# Shaping a minibinder against HPr

The target was the bacterial phosphocarrier protein HPr.

Target sequence: MVTRTVKVKNKNGIHLRLAGELVKAASMFSSEIMISKDSQEVNAKSILGVASLGAEYGAELVIKADGEDEEEAVSYLVKMIDSGFAEVKDE

Starting binder sequence: SLLAGTSPAKLRREARRALRILDRRADETGDPEEFIQLVVLVRRAIREADPELREILEEKLRELRREIRADPRKRRVARRILQ

All structures and binding changes described here were predicted by computation, and none was observed experimentally.

## 1. R25->N + L38->F

The R25->N + L38->F variant was predicted to bind the target less well than its parent (the best design so far, here the starting binder). R25, on the binder's first helix, had hydrogen-bonded to the backbone of target A51 and S52, while L38, on the second, only grazed target L16. The variant could not be placed confidently. Asparagine may have been too short to replace arginine, although the bulkier F38 could also have contributed.

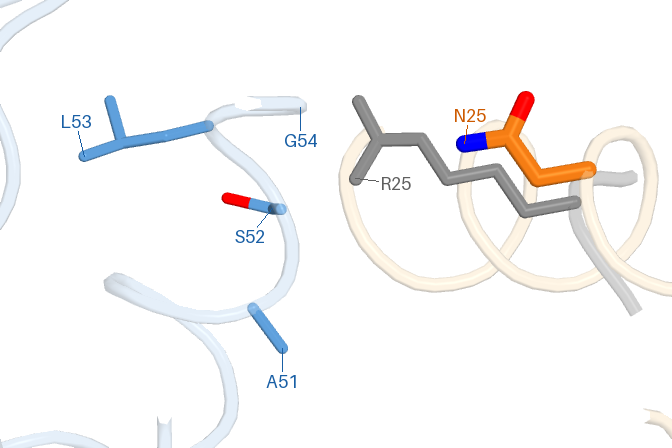
R25->N near target A51, S52, L53 and G54, with the old side chain gray, the new one orange and target residues blue. Only one of the repeated predictions is pictured each time, with dashes for its possible hydrogen bonds; only those that persist from model to model count as bonds in the text.

## 2. R17->Y + L19->V

By the model's reckoning, R17->Y + L19->V was a much weaker binder than the parent. Both positions lay on the first helix, where R17 had brushed target Q40 and L19 had packed against target L48. No reliable pose emerged. Valine is shorter than leucine and less suited to a helix, so it may have weakened that hydrophobic contact.

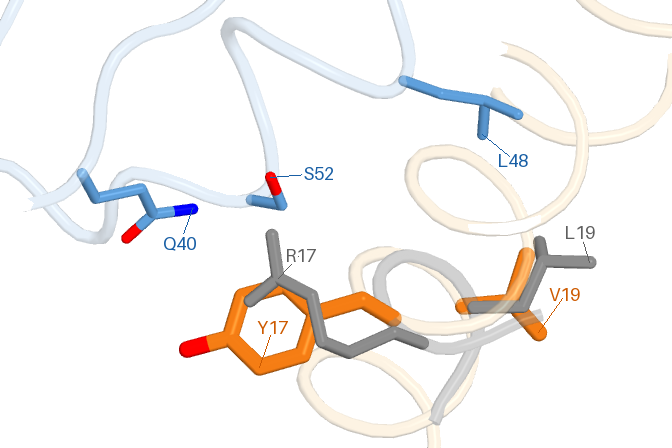
R17->Y + L19->V overlaid on the parent's pose, near target Q40, L48 and S52.

## 3. E34->S + Q37->E

Variant E34->S + Q37->E brought a large gain in predicted affinity and became the parent. Both second-helix residues had lightly touched target L16; E37 still did, whereas S34 had no stable contact. Elsewhere, binder L22 gained target S52, binder L41 traded target I47 for A51, and binder L3 left target N43. These small rearrangements did not readily explain so large a gain.

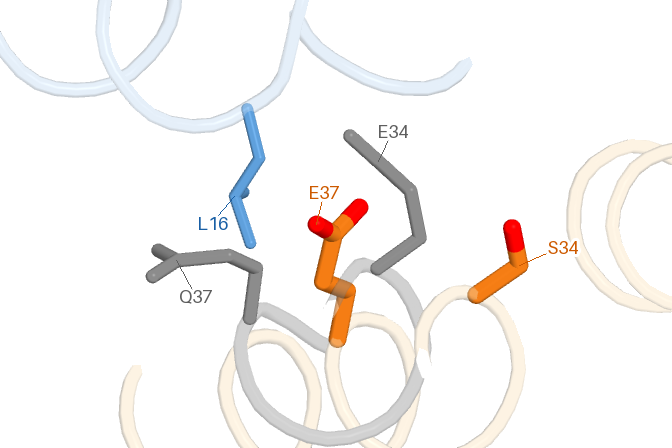
E34->S + Q37->E beside target L16.

## 4. L3->I + L19->W + A45->K

Against HPr, L3->I + L19->W + A45->K was predicted to be a far worse binder than the parent. L3, in the binder's N-terminal loop, had packed on target E32 and M34 and made a backbone hydrogen bond to E32. Binder L19 had rested on target L48, and binder A45, on the second helix, had grazed target I47 and L48. The variant's placement was uncertain. A bulky tryptophan and a charged lysine plausibly fitted this hydrophobic patch poorly.

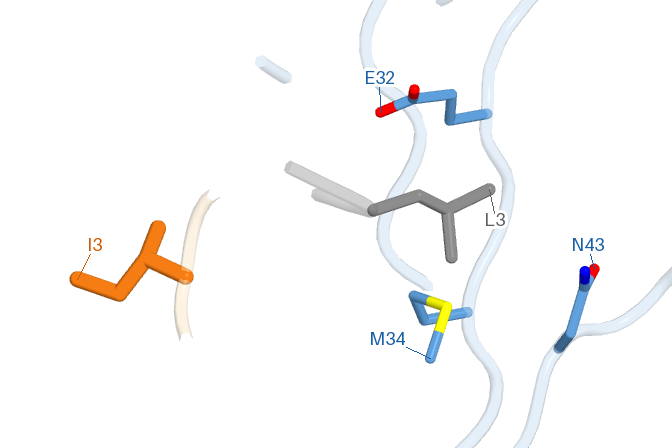
L3->I overlaid on the parent's pose, near target E32, M34 and N43.

## 5. L19->R + E48->N

The model judged L19->R + E48->N a much weaker binder than the parent. Binder L19 had packed on target L48, and binder E48, on the second helix, on target I47. With no dependable pose, the cause could only be inferred: arginine brought charge to a leucine contact, and asparagine offered less reach than glutamate.

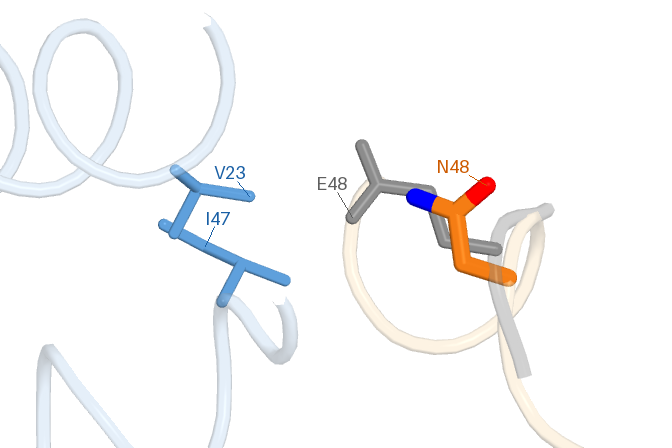
E48->N overlaid on the parent's pose, near target V23 and I47.

## 6. A18->Q + L22->V

Variant A18->Q + L22->V was predicted to enhance affinity greatly, and both first-helix swaps were carried forward. Q18 kept alanine's contact with target L48 and added S52. V22 kept leucine's contacts with target A51 and S52 and added L48. Binder L41 also regained target I47, and binder E48 formed a hydrogen bond to the I47 backbone. Lengthening one side chain while shortening its neighbor a turn away may have seated the helix more snugly.

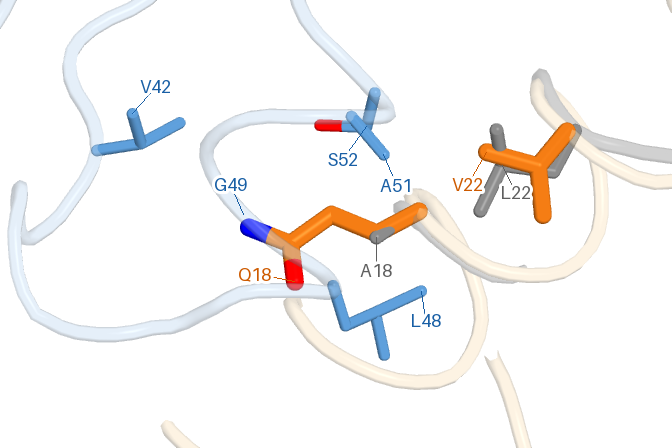
A18->Q + L22->V among target V42, L48, G49, A51 and S52.

## 7. R44->L + E48->K

The R44->L + E48->K variant was expected to bind the target far less well than the parent. On the binder's second helix, L44 packed on target I47 as arginine had. K48 also touched I47, but lost glutamate's backbone hydrogen bond and its contact with target S46. The pose shifted: binder L2 left target E32 and M34, and binder K10 formed a salt bridge with E32. Lysine cannot accept a hydrogen bond from a backbone amide, which made it the likelier cause.

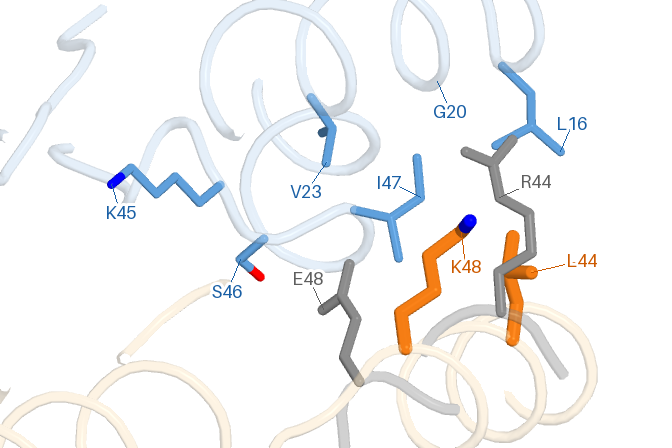
R44->L + E48->K near target L16, G20, V23, K45, S46 and I47.

## 8. D23->Q + R44->L + V77->A

In the model, D23->Q + R44->L + V77->A was a stronger binder than the parent, and it took over that role. Binder positions 23 and 77, on the first and fourth helices, made no lasting target contact before or after. L44 again preserved the packing on target I47, a natural partner for leucine. The gain could not be assigned to one swap, but it reinforced the suspicion that K48 had caused the previous loss.

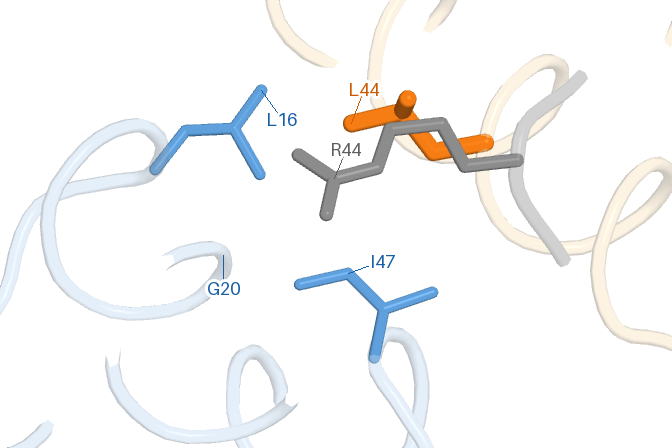
R44->L near target L16, G20 and I47.

## 9. S1->K + L44->F + E48->I

Variant S1->K + L44->F + E48->I sharply lowered predicted affinity. At the binder's N-terminus, K1 lost serine's hydrogen bond to target E32. F44 and I48 both still packed on target I47, but I48 gave up the S46 contact and the backbone hydrogen bond. New packing by binder V22 and A45 apparently could not make up for the missing polar interactions.

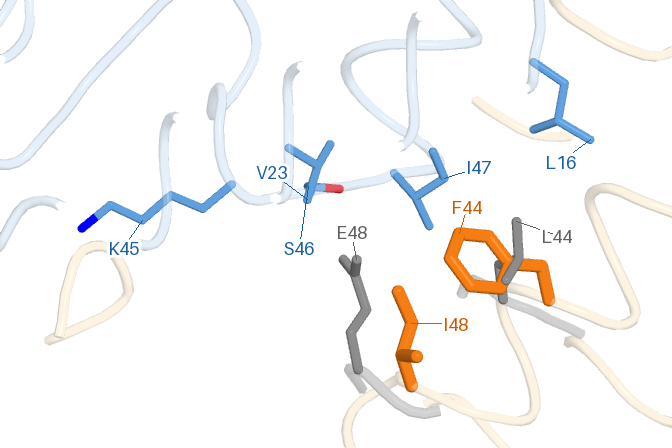
L44->F + E48->I near target L16, V23, K45, S46 and I47.

## 10. L2->M + L41->F

Toward HPr, L2->M + L41->F was modelled as a far worse binder than the parent. L2, in the binder's terminal loop, had nestled among target M1, E32, M34, K64, A65 and D66, with a backbone hydrogen bond to E32. Binder L41, on the second helix, had packed on target L16, I47, L48 and A51. No convincing pose was found. Both swaps stayed hydrophobic, suggesting that shape mattered at one or both sites.

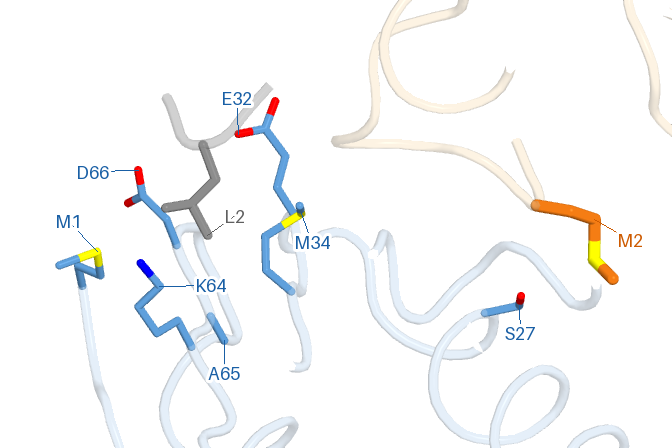
L2->M overlaid on the parent's pose, near target M1, S27, E32, M34, K64, A65 and D66.

## 11. L19->Q + E48->S

By the model's estimate, L19->Q + E48->S bound much more weakly than the parent. Binder Q19 lost leucine's hold on target L48, and binder S48 only skimmed target I47, without the hydrogen bond. The pose moved, and binder S1 and L2 let go of target E32. Glutamine was probably too polar for its site, and serine too short.

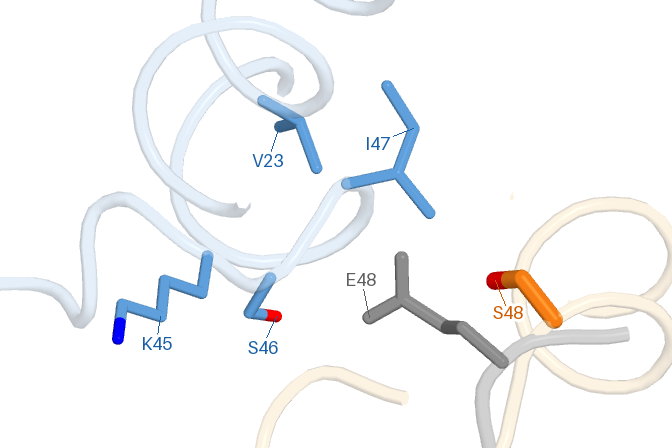
E48->S near target V23, K45, S46 and I47.

## 12. A15->L + R43->K + A45->M

Variant A15->L + R43->K + A45->M was computed to be strongly affinity-lowering. Binder A15, on the first helix, had grazed target L48, and binder A45 both I47 and L48. Binder R43, on the second helix, had made no persistent contact. The pose was unresolved, perhaps because the alanines sat where larger side chains had no room.

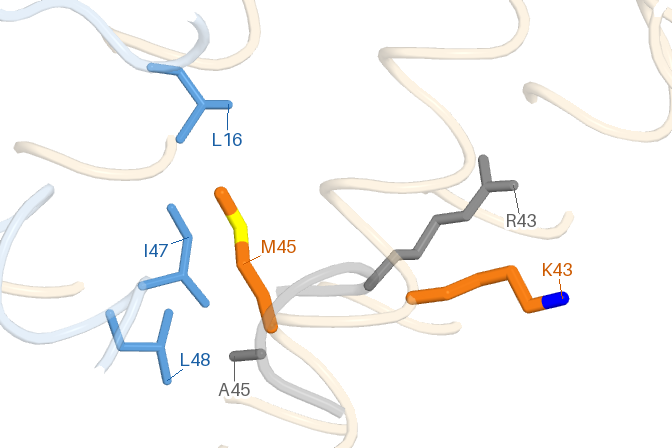
R43->K + A45->M near target L16, I47 and L48.

## 13. L19->N + E48->D

The L19->N + E48->D variant was predicted to bind the target far more poorly than the parent. Binder N19 no longer held target L48, and binder D48 lost both S46 and I47. Again the pose shifted, and binder S1 and L2 released target E32. Aspartate kept glutamate's charge with one fewer methylene, which suggested that reach mattered, though N19 may have shared the blame.

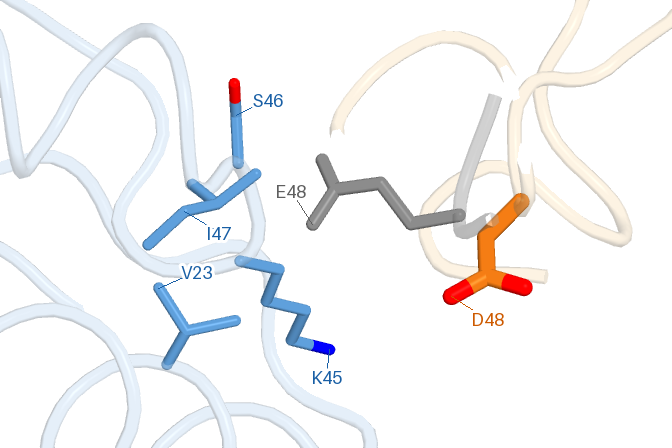
E48->D near target V23, K45, S46 and I47.

## 14. S1->D + E55->R

The model rated S1->D + E55->R a much weaker binder than the parent. Binder S1 had hydrogen-bonded to target E32, while binder E55, on the third helix, had no regular target contact. The variant lacked a trustworthy pose. Aspartate may have been repelled by E32, although an indirect effect of R55 remained possible.

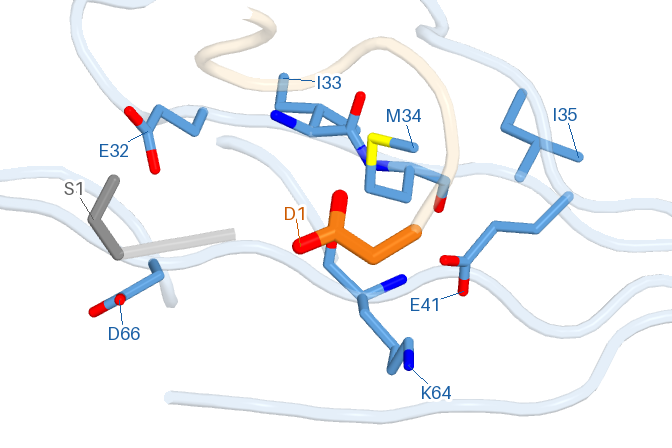
S1->D overlaid on the parent's pose, near target E32, I33, M34, I35, E41, K64 and D66.

## 15. R25->L + L41->F + E48->A

Variant R25->L + L41->F + E48->A came with a large drop in predicted affinity. Binder L25 lost arginine's hydrogen bonds to target A51 and S52, merely brushing A51 and G54. Binder A48 lost contact with target S46 and I47. F41 kept all of leucine's partners, though binder V40 left target L16. The missing hydrogen bonds to the target's backbone offered the simplest explanation.

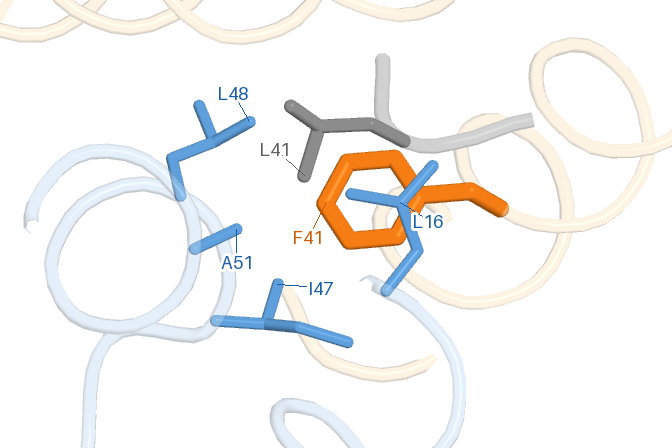
L41->F among target L16, I47, L48 and A51.

## 16. L2->K + E37->L + L41->I

Against the target, L2->K + E37->L + L41->I was predicted to be far worse than the parent. Binder K2 lost all of leucine's contacts, and binder S1 and L3 detached from target E32. L37 kept target L16 and added target R17, but I41 retained only L16 and I47, losing L48 and A51. The loosened terminal loop and thinner central packing probably both contributed.

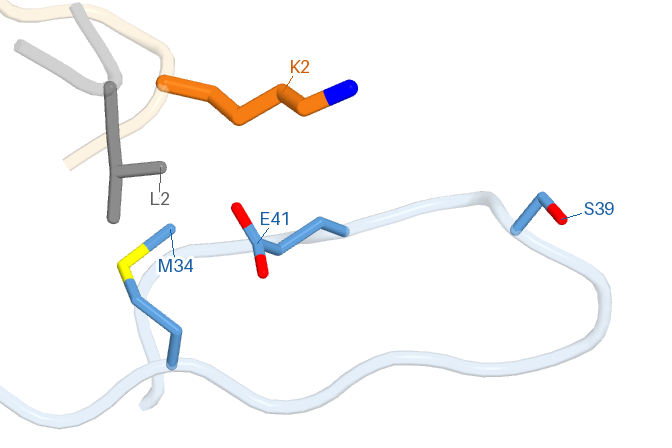
L2->K with the old binder overlaid on the new pose, near target M34, S39 and E41.

## The resulting design

The best design was variant 8, carrying A18->Q + L22->V + D23->Q + E34->S + Q37->E + R44->L + V77->A. It had a confidently modelled interface and was predicted to bind far better than the starting design.

Final binder sequence: SLLAGTSPAKLRREARRQLRIVQRRADETGDPESFIELVVLVRLAIREADPELREILEEKLRELRREIRADPRKRRAARRILQ

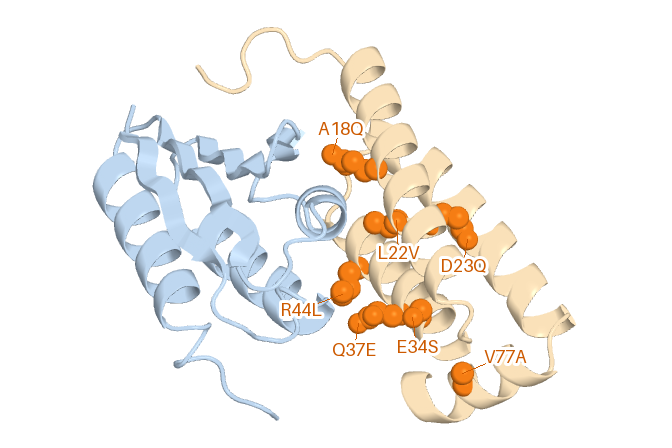
The final complex, with the target pale blue, the binder pale orange and side chains that differ from the start as orange spheres.

## What HPr wanted from a binder

Since swaps always came in groups, the preference at any one position was an inference. The predictions favored moderately sized hydrophobic side chains against target L16, I47, L48 and A51, supplied by binder L19, V40, L41 and L44. They also favored Q18 with the compact V22, which joined binder I21 around target S52, and E37 beside target L16 together with S34.

Around this patch, the predictions favored long polar side chains that reached the target's backbone: binder R25 to A51 and S52, and binder E48 to I47. At the N-terminus, they favored S1, L2 and L3 hydrogen-bonding to target E32, with L2 tucked against M34 and its neighbors.

The changes to avoid, on these predictions, were charge at binder positions 1 and 2, bulk at 15 and 45, and replacement of L19, R25, L41 or E48, where even similar side chains appeared only in poorer variants.